Reshaping a minibinder against a Meiothermus NUDIX hydrolase

The target is a NUDIX hydrolase, or possibly one domain of it, from an unclassified Meiothermus.

Target sequence: MIVQDFQGARFNYRVGGVVIKRQQVLLCHEPAGDFWYLPGGRVEMGEEARQSLEREIYEELQMPARVGRMLWVTENFFELEGTPIHEVGLYFALDIPLEPTPEPLIGQEAGQKLWFRWVPLQDLPKINLRPDFLKAALRALPVRTKHIIHRG

The starting design is a 92-residue minibinder: MSKEEKEKEMTEEELKKLKEAVKKDDPEEARKVLKEAGKRSGLKEEKGKGYYAVPKRSSGGKIYLRRIPVENEEEWKQYFKRLKQLIKWLER

Predicted structure:
Amino acid sequence: MIVQDFQGARFNYRVGGVVIKRQQVLLCHEPAGDFWYLPGGRVEMGEEARQSLEREIYEELQMPARVGRMLWVTENFFELEGTPIHEVGLYFALDIPLEPTPEPLIGQEAGQKLWFRWVPLQDLPKINLRPDFLKAALRALPVRTKHIIHRG
Amino acid sequence: MSKEEKEKEMTEEELKKLKEAVKKDDPEEARKVLKEAGKRSGLKEEKGKGYYAVPKRSSGGKIYLRRIPVENEEEWKQYFKRLKQLIKWLER
């Protein structure tokens, strides 16, 4: 896992995957969490970003994944529990052998439950989705990879 | 080599039995097949967990047995639905 603390701030490098089927996107949250995010996780040393995304889906959902084109390269600046975070994110179109259902899917992270849910694209403005540029961007995927600077 | 391994490779015989249980839409038989694979492979049971089969792309698509958080029959039925989708995907 690539994480570096320096001068009271933290650098992260993460990947995220976009699965859209029947006008719904697959998002996840912790059982007691108050925000939503794309499936994915932190890149490990020596891993390509696509390999990291495949590994995260395998570990979290116990499913294979086919990683497609890169949608966004992000520079994301926010605060987490008082710590300034500087995060580089790579986001990909993702194909997972799942179909939308109304009930949540049980996933796991470090042996603990992680909830995955299909959310209608029209409902994204109603939820606490992070980073919040995704609320609009998921409704109109870019034709070519876009560089995004986001401050939360 | 490592007794700390989090996953074990399934045999071709176990996969055949699993696919047959899925084709019969029999979640109890599928769970039984996976539990027997866990015992055979030495992937020990843990409280609040069950077993599940998943392909690992980095291994050339070999199917591995892993533990999953399953505490009751309703949760297992959800995993069984995913297992059916997985089997269909593997046959493409």

The binder's first two strands lie against the target's Tyr58, Gln62, Pro64 and Gln108. Its third helix runs past the target's Ile106 and Leu98 toward Pro97, and salt bridges reach the target's Glu54, Glu103 and Lys113.

Every structure and outcome here is a computer prediction, with no experiment behind it. A script picks the binder substitutions, and each mutant is built on and compared with the best design so far, the incumbent.

Problem: Binder Glu7 hydrogen-bonds to target Tyr58, Arg57 pairs with target Glu54, and Gln85 grazes the loop around target Leu98. What comes of Glu7 to Trp, Arg57 to Asn and Gln85 to His?

Solution: The mutant ranks worse and has no reliable docking position. Losing the acid beside target Tyr58 may contribute, but the substitutions cannot be separated.

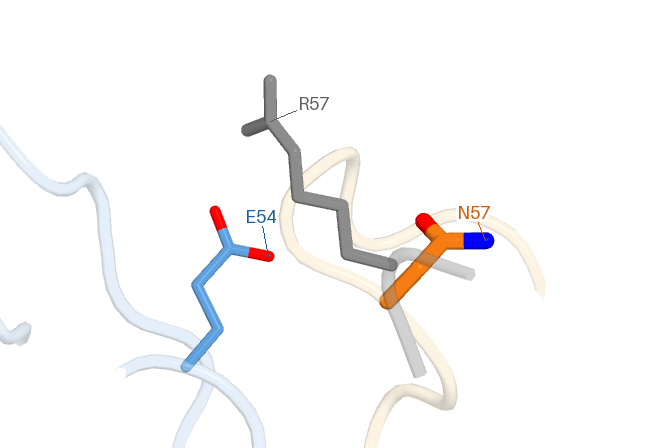
Arg57 to Asn near target Glu54, with the old side chain gray, the new one orange and the target blue. The close-ups each come from a single predicted structure, whose polar contacts are dashed; the text goes by what most predictions agree on, which may be fewer bonds.

Problem: Binder Val54 rests on target Tyr58 and Gln62, while Gln85 sits at the edge of the interface. How do Val54 to Tyr and Gln85 to Asp fare?

Solution: The predicted effect is strongly negative, and no clear pose emerges. Tyrosine may crowd the space valine fills, or aspartate may repel target Glu99.

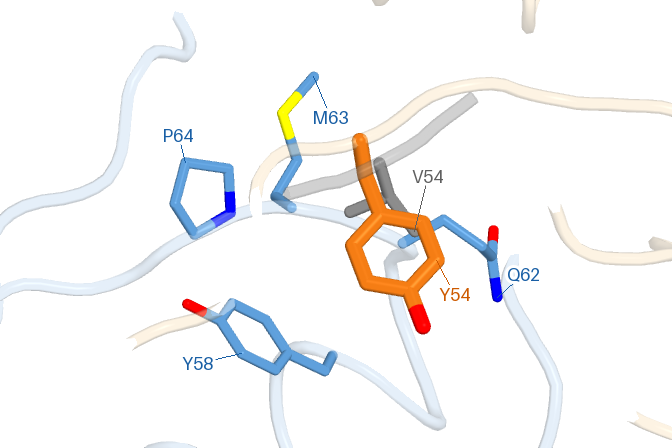
Val54 to Tyr beside target Tyr58, Gln62, Met63 and Pro64.

Problem: Binder Lys49 brushes target Gly111, Arg57 pairs with target Glu54, and Gln78 hydrogen-bonds to the backbone of target Pro104 and Ile106. What about Lys49 to Tyr, Arg57 to Glu and Gln78 to Leu?

Solution: This mutant far outperforms the start in silico and becomes the incumbent, carrying all three substitutions forward. Tyr49 hydrogen-bonds to the target's Gly111 backbone, and Leu78 packs against target Glu103 and Ile106. These gains plausibly outweigh the lost salt bridge and the backbone hydrogen bonds lost at binder positions 78 and 79.

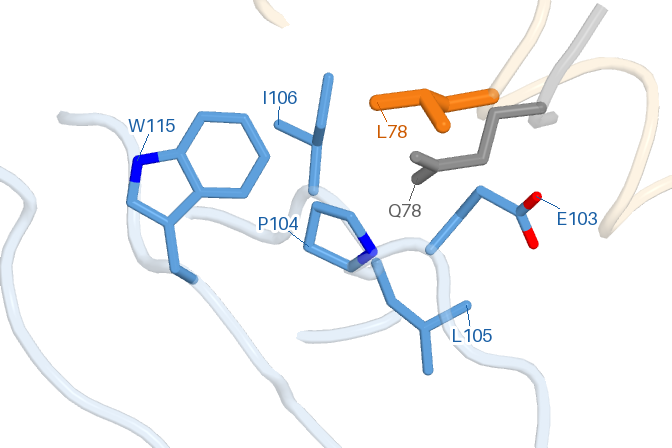
Gln78 to Leu among target Glu103, Pro104, Leu105, Ile106 and Trp115.

Problem: Binder Glu7 hydrogen-bonds to target Tyr58, and Glu75 touches target Ile106 while pairing with Lys113. What do Glu7 to Asp and Glu75 to Phe do?

Solution: They are predicted to destabilize the complex greatly, leaving its arrangement uncertain. Phenylalanine cannot form the salt bridge, and the shorter aspartate may fall short of the tyrosine.

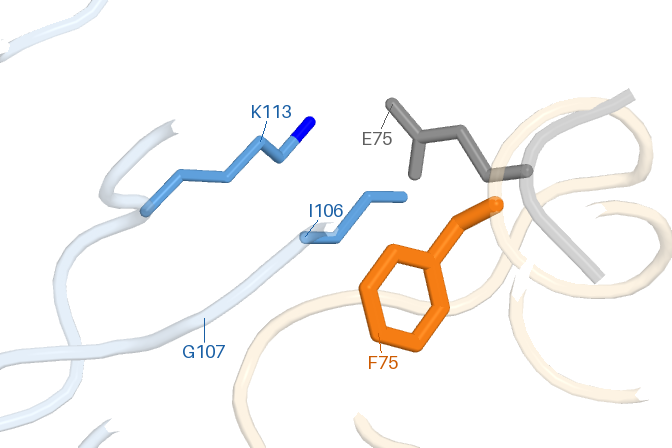
Glu75 to Phe, overlaid on the incumbent's pose, near target Ile106, Gly107 and Lys113.

Problem: Binder Pro55 lies on target Pro64, Leu78 on target Glu103 and Ile106, and Gln85 now contacts target Leu98 and the Glu99 backbone. Where do Pro55 to Glu, Leu78 to Ala and Gln85 to Met lead?

Solution: The design ranks far worse. Glu55 only skims the target, Ala78 makes no lasting contact, and Met85 keeps target Leu98 but cannot replace the hydrogen bond. Thinner packing probably outweighs new contacts from binder Ser58 and Trp89.

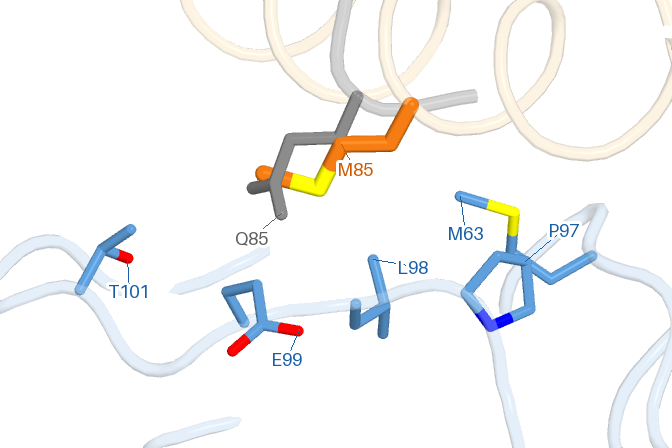
Gln85 to Met near target Met63, Pro97, Leu98 and Glu99.

Problem: Binder Glu57 lightly touches target Glu54, and Ile68 leans on target Gln62. What is the effect of Glu57 to Asp and Ile68 to Leu?

Solution: The mutant underperforms by a wide margin in silico. Leu68 keeps target Gln62 and adds Gln108, Asp57 grazes target Pro64, and binder Arg66 slips off target Tyr58. These modest shifts do not readily explain so large a drop.

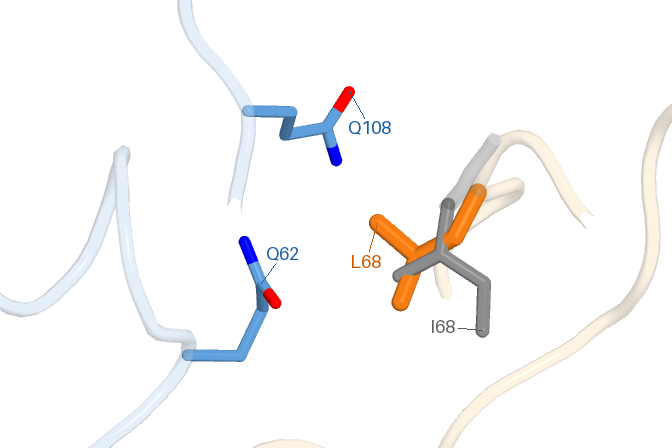
Ile68 to Leu with target Gln62 and Gln108.

Problem: Binder Val54 meets target Tyr58 and Gln62, the Arg67 backbone hydrogen-bonds to target Gln108, and Leu78 covers target Ile106. How does the complex take Val54 to Trp, Arg67 to Leu and Leu78 to Ala?

Solution: It ranks far worse. Trp54 adds a hydrogen bond to target Tyr58, but Leu67 disengages and Ala78 hardly reaches target Ile106. Binder Arg82 and Gln85 also lose contacts with the target's Leu98 loop, suggesting that the third helix sits less snugly.

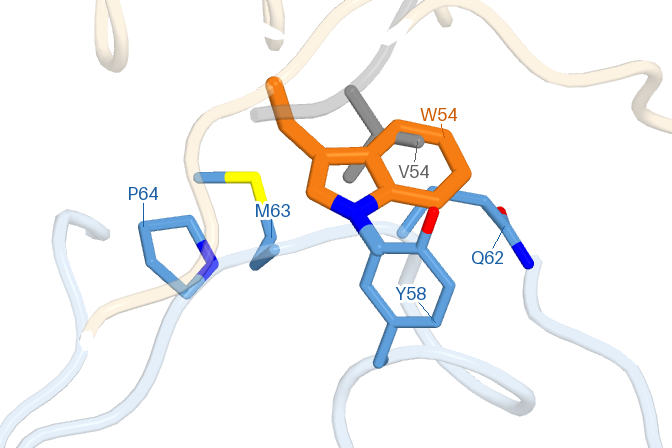
Val54 to Trp beside target Tyr58, Gln62, Met63 and Pro64.

Problem: Binder Lys56 and Arg66 pack against target Tyr58, which Tyr64 just brushes. What follows from Lys56 to Met, Tyr64 to Val and Arg66 to His?

Solution: The predicted effect is negative. His66 stays on target Tyr58, but Met56 and Val64 only graze it, and binder Glu7 loses its hydrogen bond. A looser fit around that ring may be responsible, despite new hydrogen bonds from binder Pro55's backbone and Arg82.

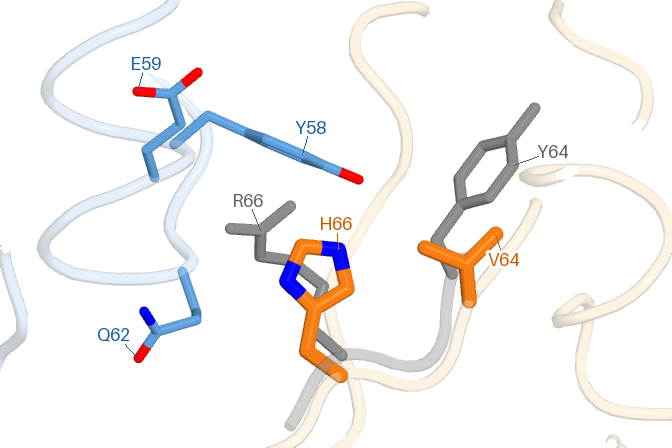
Arg66 to His and Tyr64 to Val near target Tyr58, Glu59 and Gln62.

Problem: Binder Lys56 touches target Tyr58, Gln85 meets target Leu98 and Glu99, and Trp89 covers target Pro64 and Pro97. What happens with Lys56 to Asp, Gln85 to Arg and Trp89 to Phe?

Solution: The ranking is essentially unchanged, so the incumbent stays. Arg85 gains a salt bridge to target Glu99, Phe89 keeps both prolines, and binder Arg66 and Arg82 add backbone contacts. These gains seem to offset lighter contact with target Tyr58 and Pro64 and the loss of binder Glu71's bridge to target Lys113.

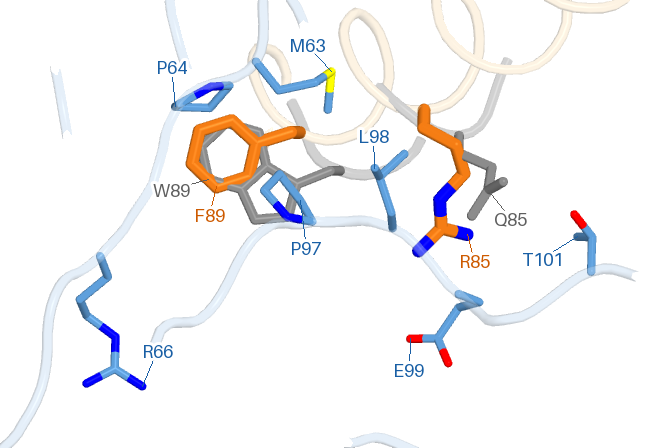
Gln85 to Arg and Trp89 to Phe near target Pro64, Pro97, Leu98 and Glu99.

Problem: Binder Ser58 has no regular partner, Glu75 pairs with target Lys113, and Leu86 sits on target Met63 and Pro64. How do Ser58 to Arg, Glu75 to Leu and Leu86 to Val perform?

Solution: They are predicted to destabilize the complex sharply, and the binder finds no dependable placement. Removing the acid at 75 is again a suspect, though valine may also underfill the hydrophobic patch.

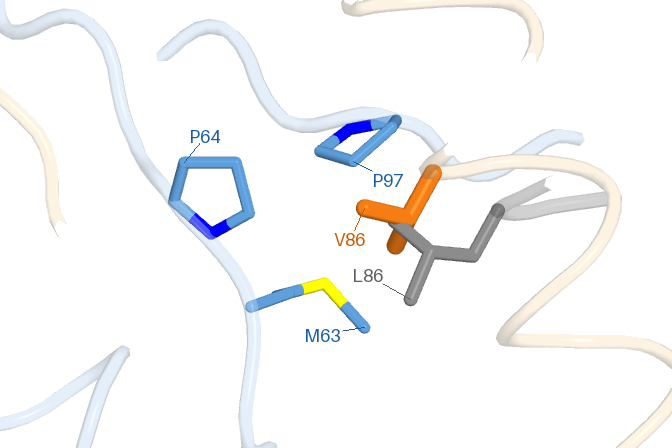
Leu86 to Val by target Met63, Pro64 and Pro97.

Problem: Binder Lys56 packs on target Tyr58, while Arg82 lies against target Met63 and Leu98 and hydrogen-bonds to Gln62 and the Ile106 backbone. What do Lys56 to Leu and Arg82 to Ile bring?

Solution: The mutant ranks far worse. Ile82 touches target Met63 and Leu105 but has no polar group, and binder Tyr79 leaves target Ile106. Leu56 loosens on target Tyr58, but so did aspartate in a neutral mutant, making the lost hydrogen bonds the likelier cause.

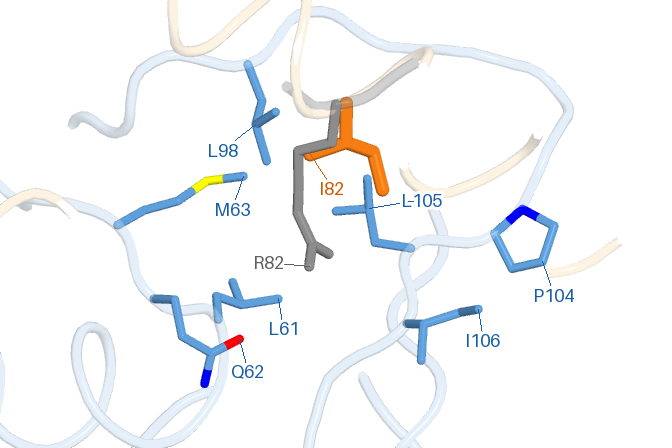
Arg82 to Ile among target Gln62, Met63, Leu98, Leu105 and Ile106.

Problem: Binder Pro55 rests on target Pro64, and Leu78 on target Glu103 and Ile106. What results from Pro55 to Thr and Leu78 to Arg?

Solution: The pair underperforms in silico. Thr55 makes only glancing contact, while Arg78 packs on target Pro104 and Ile106, and binder Glu57 gains a salt bridge to the target's Arg66. Proline and leucine may simply fit these nonpolar surfaces better.

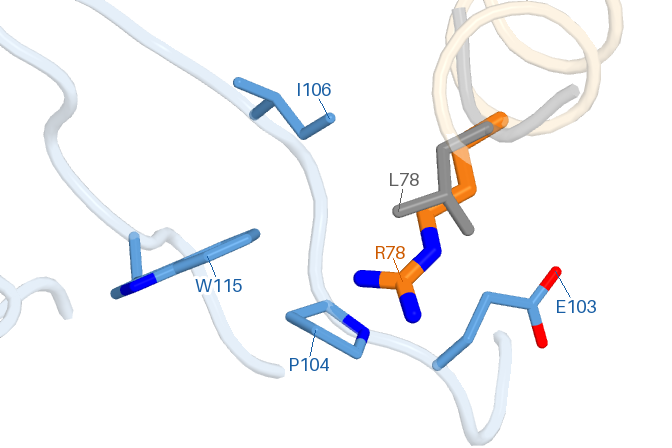
Leu78 to Arg near target Glu103, Pro104, Ile106 and Trp115.

Problem: Binder Arg66 lies along target Tyr58, and Leu78 against target Glu103 and Ile106. How do Arg66 to Phe and Leu78 to Lys compare?

Solution: The predicted effect is large and negative. Phe66 contacts target Tyr58 and Gln62, and binder Glu57 and Ser58 gain polar contacts, but Lys78 finds no stable partner. Binder Lys81 also loses target Glu103, and Leu86 loses target Met63, again pointing to a loosened third helix.

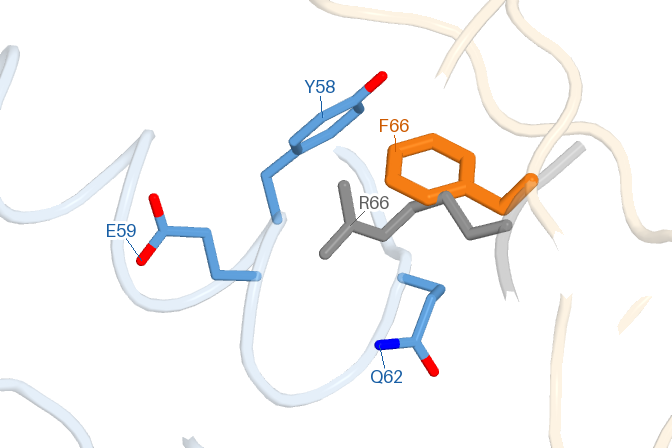
Arg66 to Phe beside target Tyr58, Glu59 and Gln62.

Problem: Binder Glu75 contacts target Ile106 and Lys113, and Arg82 spans target Gln62, Met63, Leu98 and the Ile106 backbone. What comes of Glu75 to Asp and Arg82 to Gln?

Solution: This mutant ranks better and becomes the incumbent, with both substitutions kept. Asp75 preserves the packing and salt bridge. Gln82 gives up arginine's other contacts but keeps the backbone hydrogen bond and packs on target Leu105. Shorter side chains with the same key polar roles may seat the helix better, even though binder Glu57 now sits near the like-charged target Glu54.

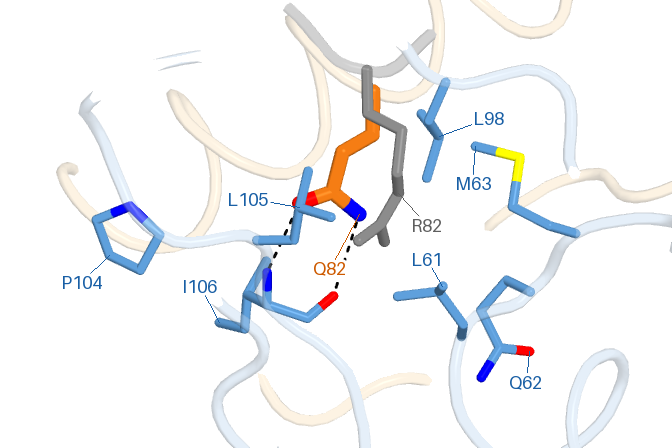
Arg82 to Gln among target Gln62, Met63, Leu98, Leu105 and Ile106.

Problem: Binder Ser58 grazes target Glu54, while Glu71 and Asp75 both pair with target Lys113. What about Ser58 to Thr, Glu71 to Arg and Asp75 to Lys?

Solution: The mutant ranks far worse, with no trustworthy pose. Replacing both acids with positive charges probably turns attraction to the lysine into repulsion.

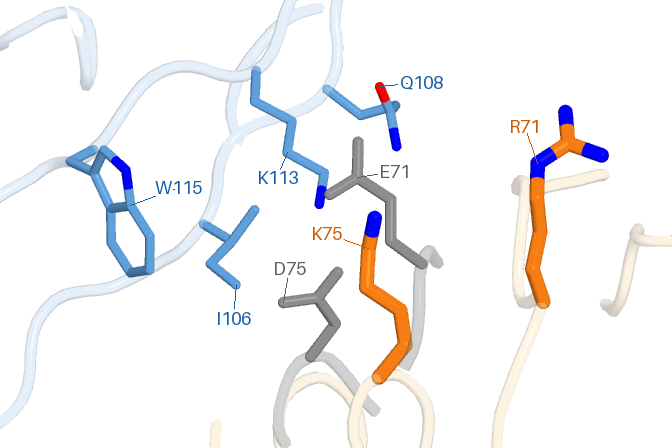
Asp75 to Lys and Glu71 to Arg near target Ile106, Gln108, Lys113 and Trp115.

The best design carries Lys49 to Tyr, Arg57 to Glu, Glu75 to Asp, Gln78 to Leu and Arg82 to Gln. It ranks far better than the start, with a confidently predicted interface.

Final sequence: MSKEEKEKEMTEEELKKLKEAVKKDDPEEARKVLKEAGKRSGLKEEKGYGYYAVPKESSGGKIYLRRIPVENEEDWKLYFKQLKQLIKWLER

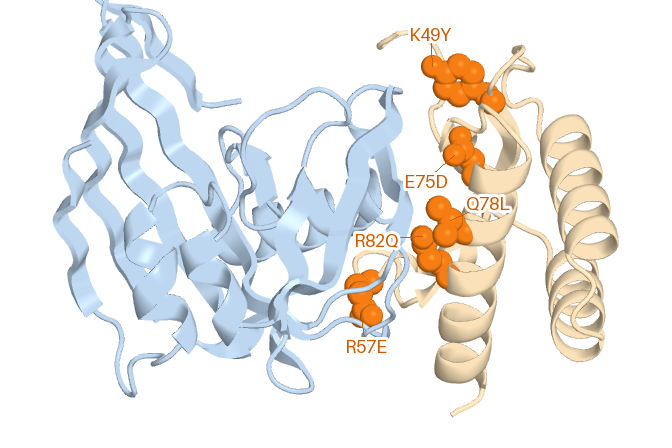
The final complex, with the target pale blue, the binder pale orange and side chains that differ from the start as orange spheres.

No substitution was tested alone, so the lessons are patterns. Along the binder's third helix, the predictions favor an acid at 75 facing target Lys113, supported by Glu71, and leucine at 78 against target Ile106. They favor a hydrogen-bond donor such as glutamine at 82 for the target's Ile106 backbone, glutamine or perhaps arginine at 85 near target Glu99, and Leu86 plus an aromatic at 89 against target Pro64.

On the rest of the binder, they favor Tyr49 reaching target Gly111, and Glu7, Val54, Pro55, Arg66 and Ile68 fitted around target Tyr58, Gln62 and Pro64. A salt bridge to target Glu54 appears dispensable. The choices to avoid, on these predictions, are nonpolar or positive side chains at 75, tiny or positive ones at 78, a nonpolar one at 82, and bulky aromatics at 54.